Fitting an antibody to an archaeal protein domain

A lysine on a beta strand offered a positive charge among the isoleucines, leucine and polar loops of this site. It belonged to a SAM-dependent MTase RsmB/NOP-type domain-containing protein from Sulfolobaceae, possibly represented here by just one domain.

The target sequence was: MYNHKFLRLPCSAKLVYKILEIKQSATFQEIKSETGLPDRTIREAIKKLKEEGLIKTGICLDDTRSRVYIISECLKIE

The starting binder, an antibody Fv, was: VH: QVQLKESGPGLVAPSQSLSITCTVSGFSLTRNFVHWVRQPPGKGLEWLGVILNDGLTLYNSALMSRLSINRDNSKSQVFLKLNSLQTDDTAIYYCARAQGLNRDYFDYWGQGTLVTVSA VL: DIQMTQSPASLSASVGETVTITCRASENVQNDLAWYQHKQGKSPQLLVYNANNLYEGVPSRFSGSGSGTQFSLKINSLQPEDFGSYYCQHYKSYPFTFGGGTKLEIK

The two are predicted to dock like this:
């Protein structure tokens, strides 16, 4: 069960948030693979999630220096 | 009770590698984040990097090529390695805990360990 | 990376005075900002988190304010034990960064 902040998110942001809730962190490509959303839609969802303080960003020292998105707030009501 | 304690080599020669161990108690490394911070003599605090609860590591941009963080969850230990030491790597090194999930501030710190890099 | 500009770099004040330390972020960090006190020979200690929340056990003469890019730490009725260095730090995104610090000296 999710609080009011989650329920107000656009549908694409809800989906991206759910993927990150499960994975804890993910790259853009992992989010794309899991959601099937167009790139622009994912970028808009990420922007909204960052504005709401629900995720943080970082750069991972992997082969590609991929940008990583990390869940930063739990919206689930226990 | 939450505790962190750093153990390091004290004195290290330039061009060598620095290894510091942070031993933690009172919390799980799989539910918390451990950050590394240093303070060179006469200077401010500098964030070095973090290991998250899922094992992802993220680093200070200026040190990324020389720095690595690892852990051993069964021993409750986090390890900092800094390669290719220079004299300006002389500092007190701290580990600190964050709970994560909107609690990314550092609520508990180790006592710190001085590492001197000198020829 | 987000840069934190802290001022003043040093500050002298008398016991009983009120002092204010400021911190500016190069980008919007919302409320993801903490203040730490660091006394010589000790570990840093958390004072304020989420910009304006006083950490457990910190005296009420300390307060944080601000959001976005402008932040302040205020110490009312300065006590002798308040001397030391103060640092702001953002945790909006990785990497985290500290301000340059403010050294508070008692006159």
């Amino acid at each position: 069960m999710y609080n009011h902040k989650f329920l107000r998110l656009p549908c694409s942001a809800k989906l991206v948030y759910k993927i990150l809730e499960i994975k804890q962190s993910a790259t853009f490509q992992e989010i794309k693979s899991e959601t099937g959303l167009p790139d622009r839609t994912i970028r808009e969802a990420i922007k909204k999630l960052k504005e709401e303080g629900l995720i943080k960003t970082g750069i991972c020292l992997d082969d590609t220096r991929s940008r990583v998105y990390i869940i930063s707030e739990c919206l689930k009501i226990e | 009770q939450v505790q962190l304690k750093e153990s390091g080599p004290g004195l290290v020669a330039p061009s060598q590698s620095l290894s510091i161990t942070c031993t933690v108690s009172g919390f799980s490394l799989t539910r918390n984040f451990v950050h590394w911070v240093r303070q060179p003599p006469g200077k401010g605090l500098e964030w070095l990097g973090v290991i998250l609860n899922d094992g992802l590591t993220l680093y200070n941009s200026a040190l990324m090529s020389r720095l690595s963080i690892n852990r051993d969850n069964s021993k409750s230990q986090v390890f900092l390695k800094l390669n290719s030491l220079q004299t300006d790597d002389t500092a007190i090194y701290y580990c600190a805990r964050a709970q994560g999930l909107n609690r990314d501030y550092f609520d508990y710190w180790g006592q710190g360990t001085l590492v001197t890099v000198s020829a | 990376d987000i840069q934190m500009t802290q001022s003043p770099a040093s500050l002298s004040a008398s016991v009983g005075e009120t002092v204010t330390i400021t911190c500016r972020a190069s980008e919007n960090v919302q409320n993801d900002l903490a203040w730490y006190q660091h006394k010589q020979g000790k570990s840093p200690q958390l004072l304020v988190y989420n910009a304006n929340n006083l950490y457990e056990g910190v005296p009420s003469r300390f307060s944080g304010s601000g959001s976005g890019t402008q932040f302040s730490l205020k110490i009312n009725s300065l006590q002798p034990e308040d001397f030391g260095s103060y640092y702001c730090q953002h945790y909006k995104s990785y990497p985290f960064t500290f301000g340059g610090g403010t050294k508070l000296e008692i006159k």

Nobody measured binding here; every structure and outcome came from computational prediction. Residues were numbered sequentially along each chain, and each variant was compared with the best design so far, called the reference.

At the start, heavy D104 formed a salt bridge with that lysine, target K56. Heavy L52, heavy L56 and light Y94 gathered around target I70, while heavy Y59 and M64 rested on target L61.

The first variant combined heavy L101W and N102S in CDR-H3 with light Y94S in CDR-L3, and it scored far below the reference. Heavy L101 had lain along target I71 to E73, heavy N102 had paired backbones with target S72, and light Y94 had covered target K56 and I70. No reliable complex emerged, and no single swap could be blamed.

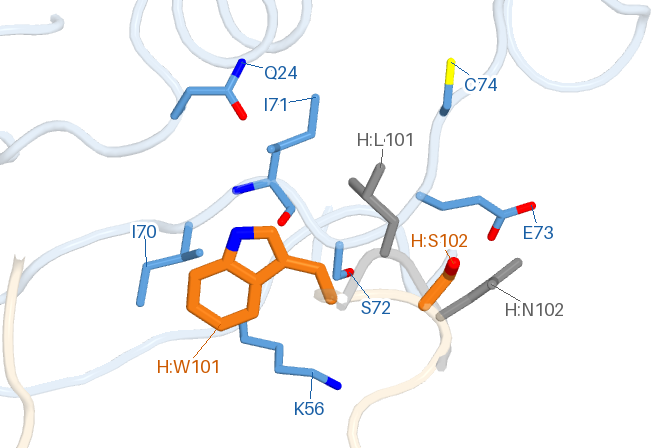
Heavy L101W and N102S overlaid on the reference pose near target I70 to C74, with old side chains gray, new ones orange and target residues blue. Dashes in these pictures mark polar contacts in a single prediction; the discussion ignores those that don't recur across predictions.

Heavy L52W, alone in CDR-H2, was predicted to impair binding severely. The leucine had sat against target I70, whereas the tryptophan variant could not be placed with confidence. The large indole probably did not fit that space.

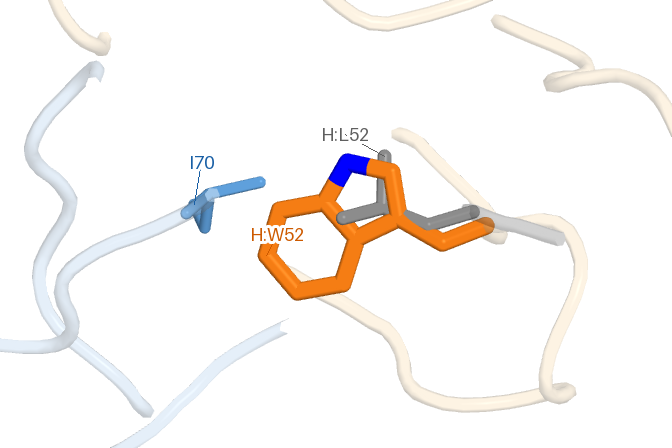
Heavy L52W overlaid on the reference pose beside target I70.

With heavy L56Q, heavy D104W and light Y91E, the predicted effect was strongly negative. The swaps removed a leucine from target I70 and the aspartate paired with target K56, and changed a residue whose backbone bonded to that lysine. Losing the salt bridge may have mattered, but there was no dependable pose to inspect.

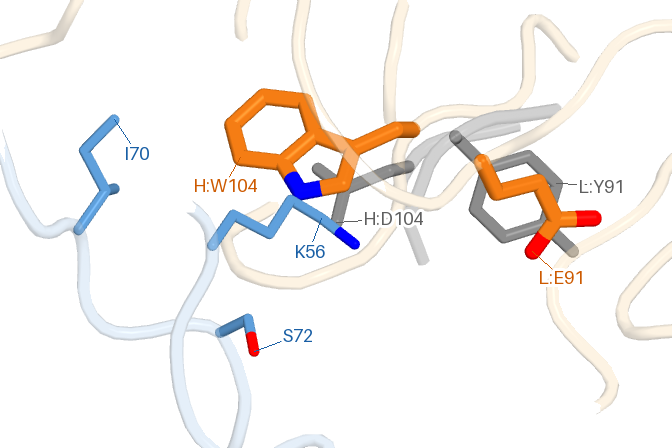
Heavy D104W and light Y91E overlaid on the reference pose near target K56, I70 and S72.

Light S93N in CDR-L3 was predicted to improve binding. Serine had only grazed target K56 and T57, while asparagine hydrogen-bonded to both the backbone and side chain of T57, presumably thanks to its longer reach. Although light K92 lost its bond to target K50, this variant became the reference.

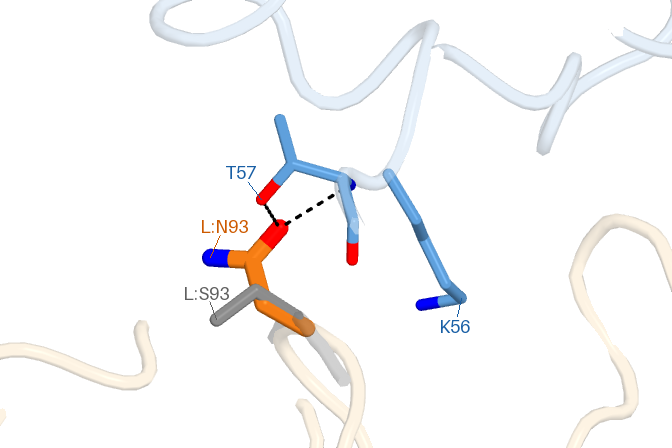
Light S93N beside target K56 and T57.

Heavy N53G and D54N came together in CDR-H2, and the modelled interaction got stronger. Heavy position 53 now bonded to target Q24 through its backbone. Heavy N54 kept the bond to target S25 and added hydrogen bonds to Q24 and the K23 backbone. Glycine's flexibility and a neutral amide may have helped the loops settle together. Both swaps were kept.

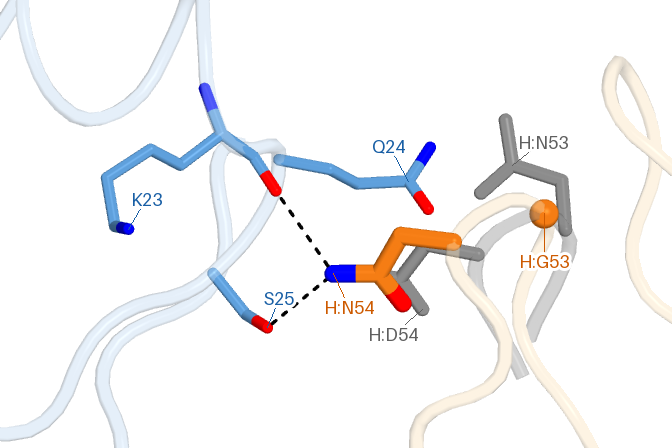
Heavy N53G and D54N facing target K23, Q24 and S25.

Heavy L101W, now by itself, was expected to give a weaker binder. Leucine had touched target I71, S72 and E73; tryptophan traded S72 for C74. In this arrangement of CDR-H3, the smaller side chain apparently fitted better, and it stayed.

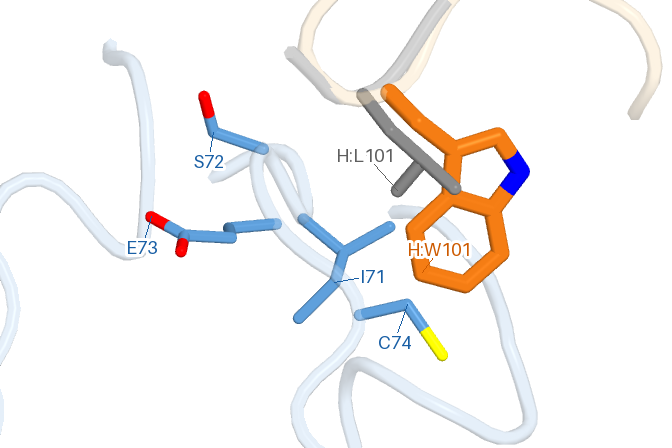
Heavy L101W along target I71, S72, E73 and C74.

Light D32E in CDR-L1 scored level with the reference and was not adopted. Either acid formed a salt bridge with target K56, suggesting that the flexible lysine accommodated both lengths.

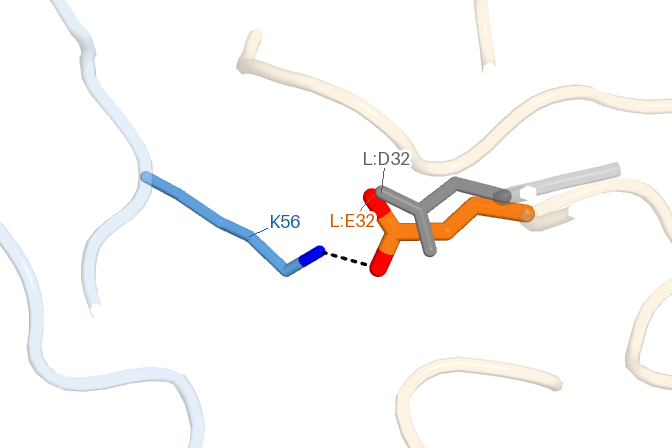
Light D32E beside target K56.

When light D32E was joined by heavy Q99V and light Y91T, the predicted effect was positive. Both light positions kept their interactions with target K56, and heavy position 99 had no lasting contact before or after. Elsewhere, heavy F33 moved from target Q24 to I70, heavy T30 bonded to target Q24, and heavy R103 paired backbones with target S72 as heavy L101 left I71 and S72. The benefit therefore looked indirect, and all three swaps entered the reference.

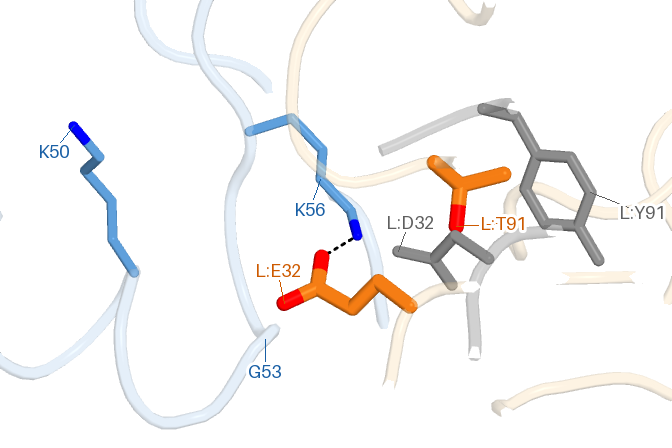
Light D32E and Y91T near target K50, G53 and K56.

Heavy F33L, heavy Y59M and light F96Q made the modelled interaction much weaker. Heavy position 33, in CDR-H1, let go of target I70, and light position 96 lost its faint touch on target K56. The methionine still reached target L61, but the recently gained bonds from heavy T30 and R103 disappeared. Removing aromatic bulk may have loosened several loops.

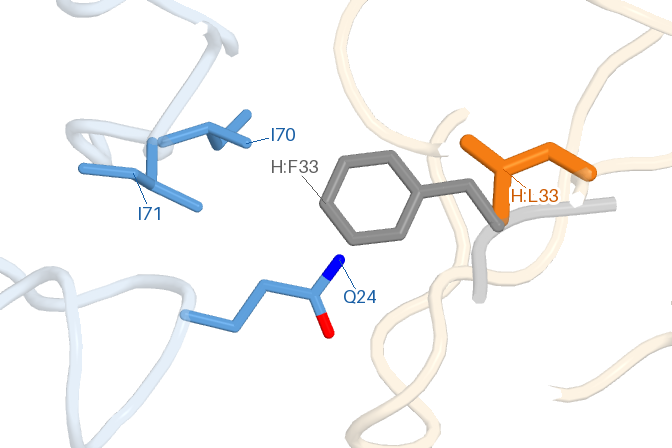
Heavy F33L near target Q24, I70 and I71.

A variant carrying heavy L101W, heavy F106L and light V29I scored above the reference. By then heavy L101 lay against target C74, and tryptophan replaced that contact with a hydrogen bond between the backbones. The other swapped positions made no persistent target contact. They, or the earlier rearrangement of CDR-H3, may explain why tryptophan fared differently than it had alone. All three were carried forward.

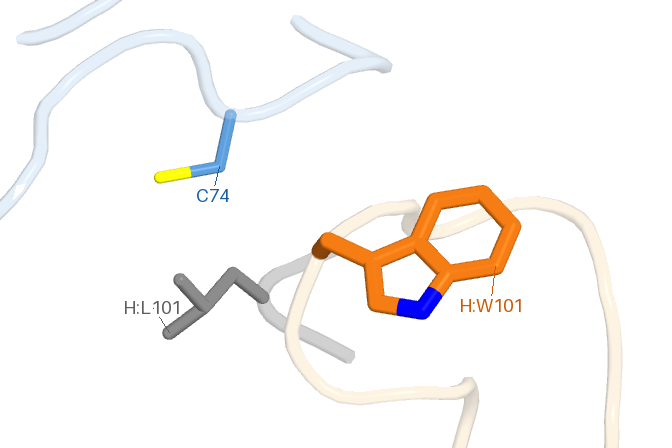
Heavy L101W beside target C74.

Heavy F33Q, heavy T57K and light E32Q were expected to yield a far weaker binder. Heavy position 33 lost target I70 and I71, while neutral light Q32 gave up the salt bridge and merely brushed target K56. Either loss could have been costly. Heavy position 57 had no stable contact in either form.

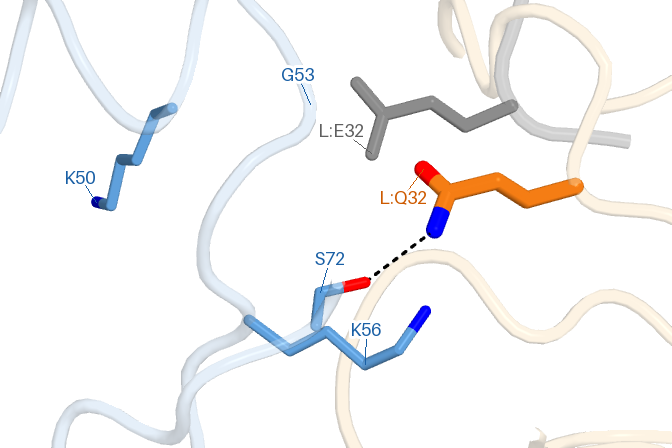
Light E32Q near target K50, G53, K56 and S72.

For heavy F33L alone, the predicted effect was large and negative. Phenylalanine had leaned on target I70 and I71, but leucine held neither, and heavy N54 lost its backbone bond to target Q24. Being hydrophobic was evidently not enough; the ring's reach and flat face probably mattered.

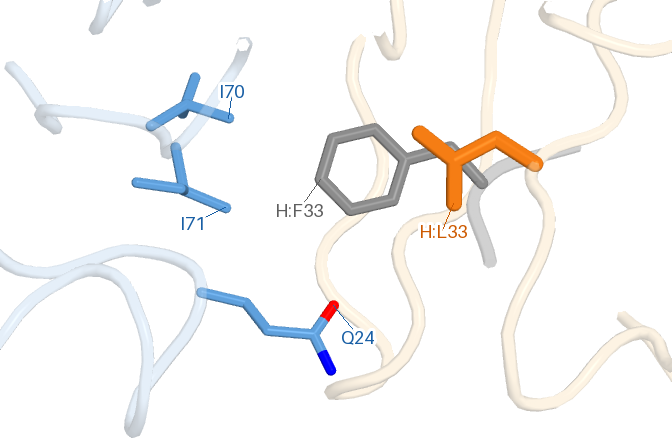
Heavy F33L with target Q24, I70 and I71.

Light Q30L in CDR-L1 left predicted binding about unchanged. Leucine still lay against target E51 but could not hydrogen-bond to its backbone, and light N93 traded a hydrogen bond with target T57 for simple contact. The glutamine's bond seemed dispensable, though the reference retained it.

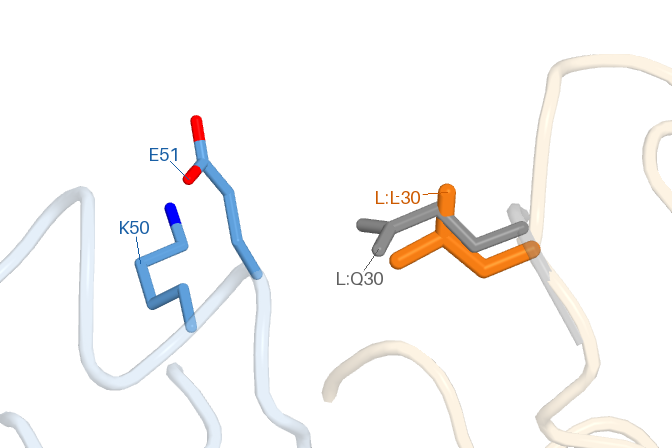
Light Q30L beside target K50 and E51.

Heavy L56I in CDR-H2 scored about the same as the reference. Both isomers rested on target C60, which appeared indifferent to their branching, and leucine remained.

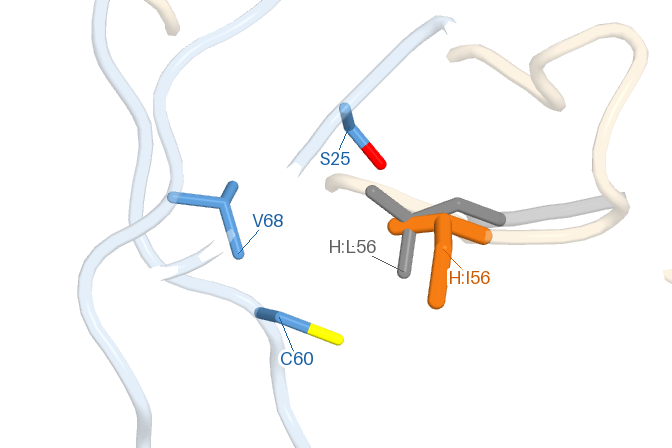
Heavy L56I near target S25, C60 and V68.

Together, heavy R31K, N54F and D104A were predicted to impair binding greatly. Heavy R31 had only skimmed target Q24, but heavy N54 had bonded along target K23 to S25, and heavy D104 had engaged target K56 and S72. Phenylalanine and alanine lacked those polar groups, a plausible reason why no convincing complex was found.

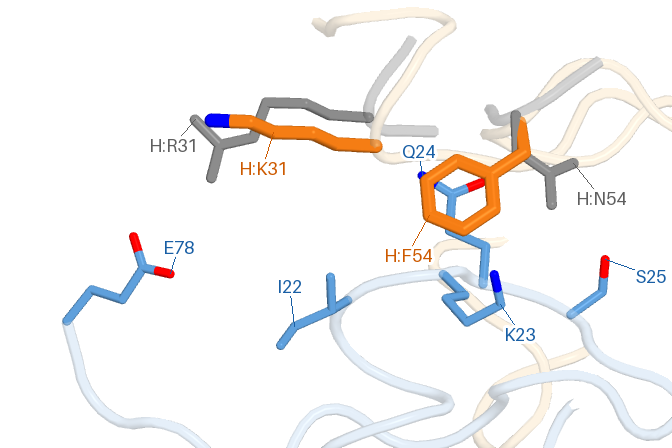
Heavy N54F and R31K overlaid on the reference pose near target K23, Q24, S25 and E78.

With heavy R31L, F33K and L56Q, the modelled interaction became far weaker. Heavy L31 reached target E78, and heavy position 56 shifted from target C60 to V68. Heavy K33 scarcely met target I71, while heavy W101 and R103 lost their backbone pairing with the target. The missing phenylalanine was a likely contributor, given the other variants at that position.

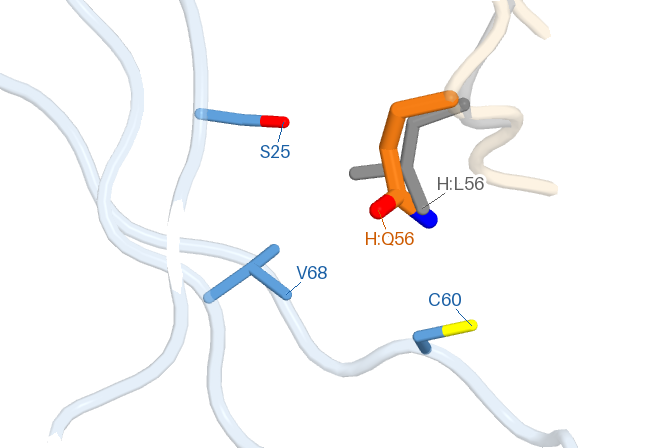
Heavy L56Q near target S25, C60 and V68.

The best design overall carried heavy N53G, D54N, Q99V, L101W and F106L with light V29I, D32E, Y91T and S93N. It had a confidently modelled interface and was expected to be a much stronger binder than the starting antibody.

Its sequence was: VH: QVQLKESGPGLVAPSQSLSITCTVSGFSLTRNFVHWVRQPPGKGLEWLGVILGNGLTLYNSALMSRLSINRDNSKSQVFLKLNSLQTDDTAIYYCARAVGWNRDYLDYWGQGTLVTVSA VL: DIQMTQSPASLSASVGETVTITCRASENIQNELAWYQHKQGKSPQLLVYNANNLYEGVPSRFSGSGSGTQFSLKINSLQPEDFGSYYCQHTKNYPFTFGGGTKLEIK

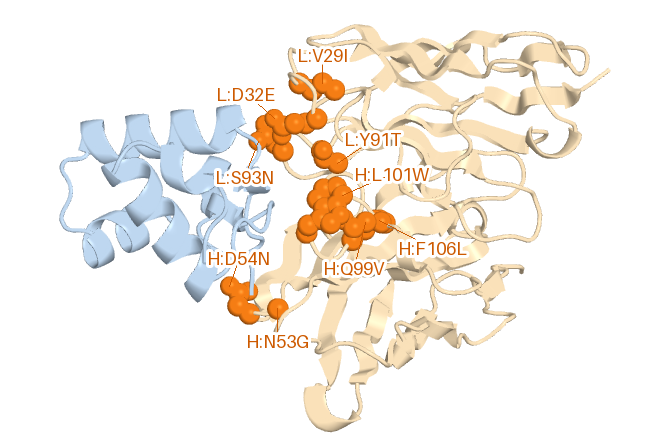
The whole final complex, with the target pale blue, the binder pale orange and side chains that differ from the start as orange spheres.

So what did this target want? The predictions favored a hydrophobic center over target I70, with an aromatic ring at heavy 33 and a compact leucine at heavy 52, accompanied by heavy L58 and light Y94. At target K56 they favored designs with acids at heavy 104 and light 32, where aspartate and glutamate both served.

Around that center they favored hydrogen bonds: asparagine at light 93 for target T57, glycine and asparagine at heavy 53 and 54 for target K23 to S25, and backbone pairing from heavy 101 and 103 to target C74 and S72. Light 30 tolerated leucine and heavy 56 isoleucine, while tryptophan at heavy 101 depended on its surroundings. The clearest things to avoid were tryptophan at heavy 52 and loss of the heavy F33 ring. Removing either acid near target K56 also looked unfavorable, although that was only tried alongside other swaps.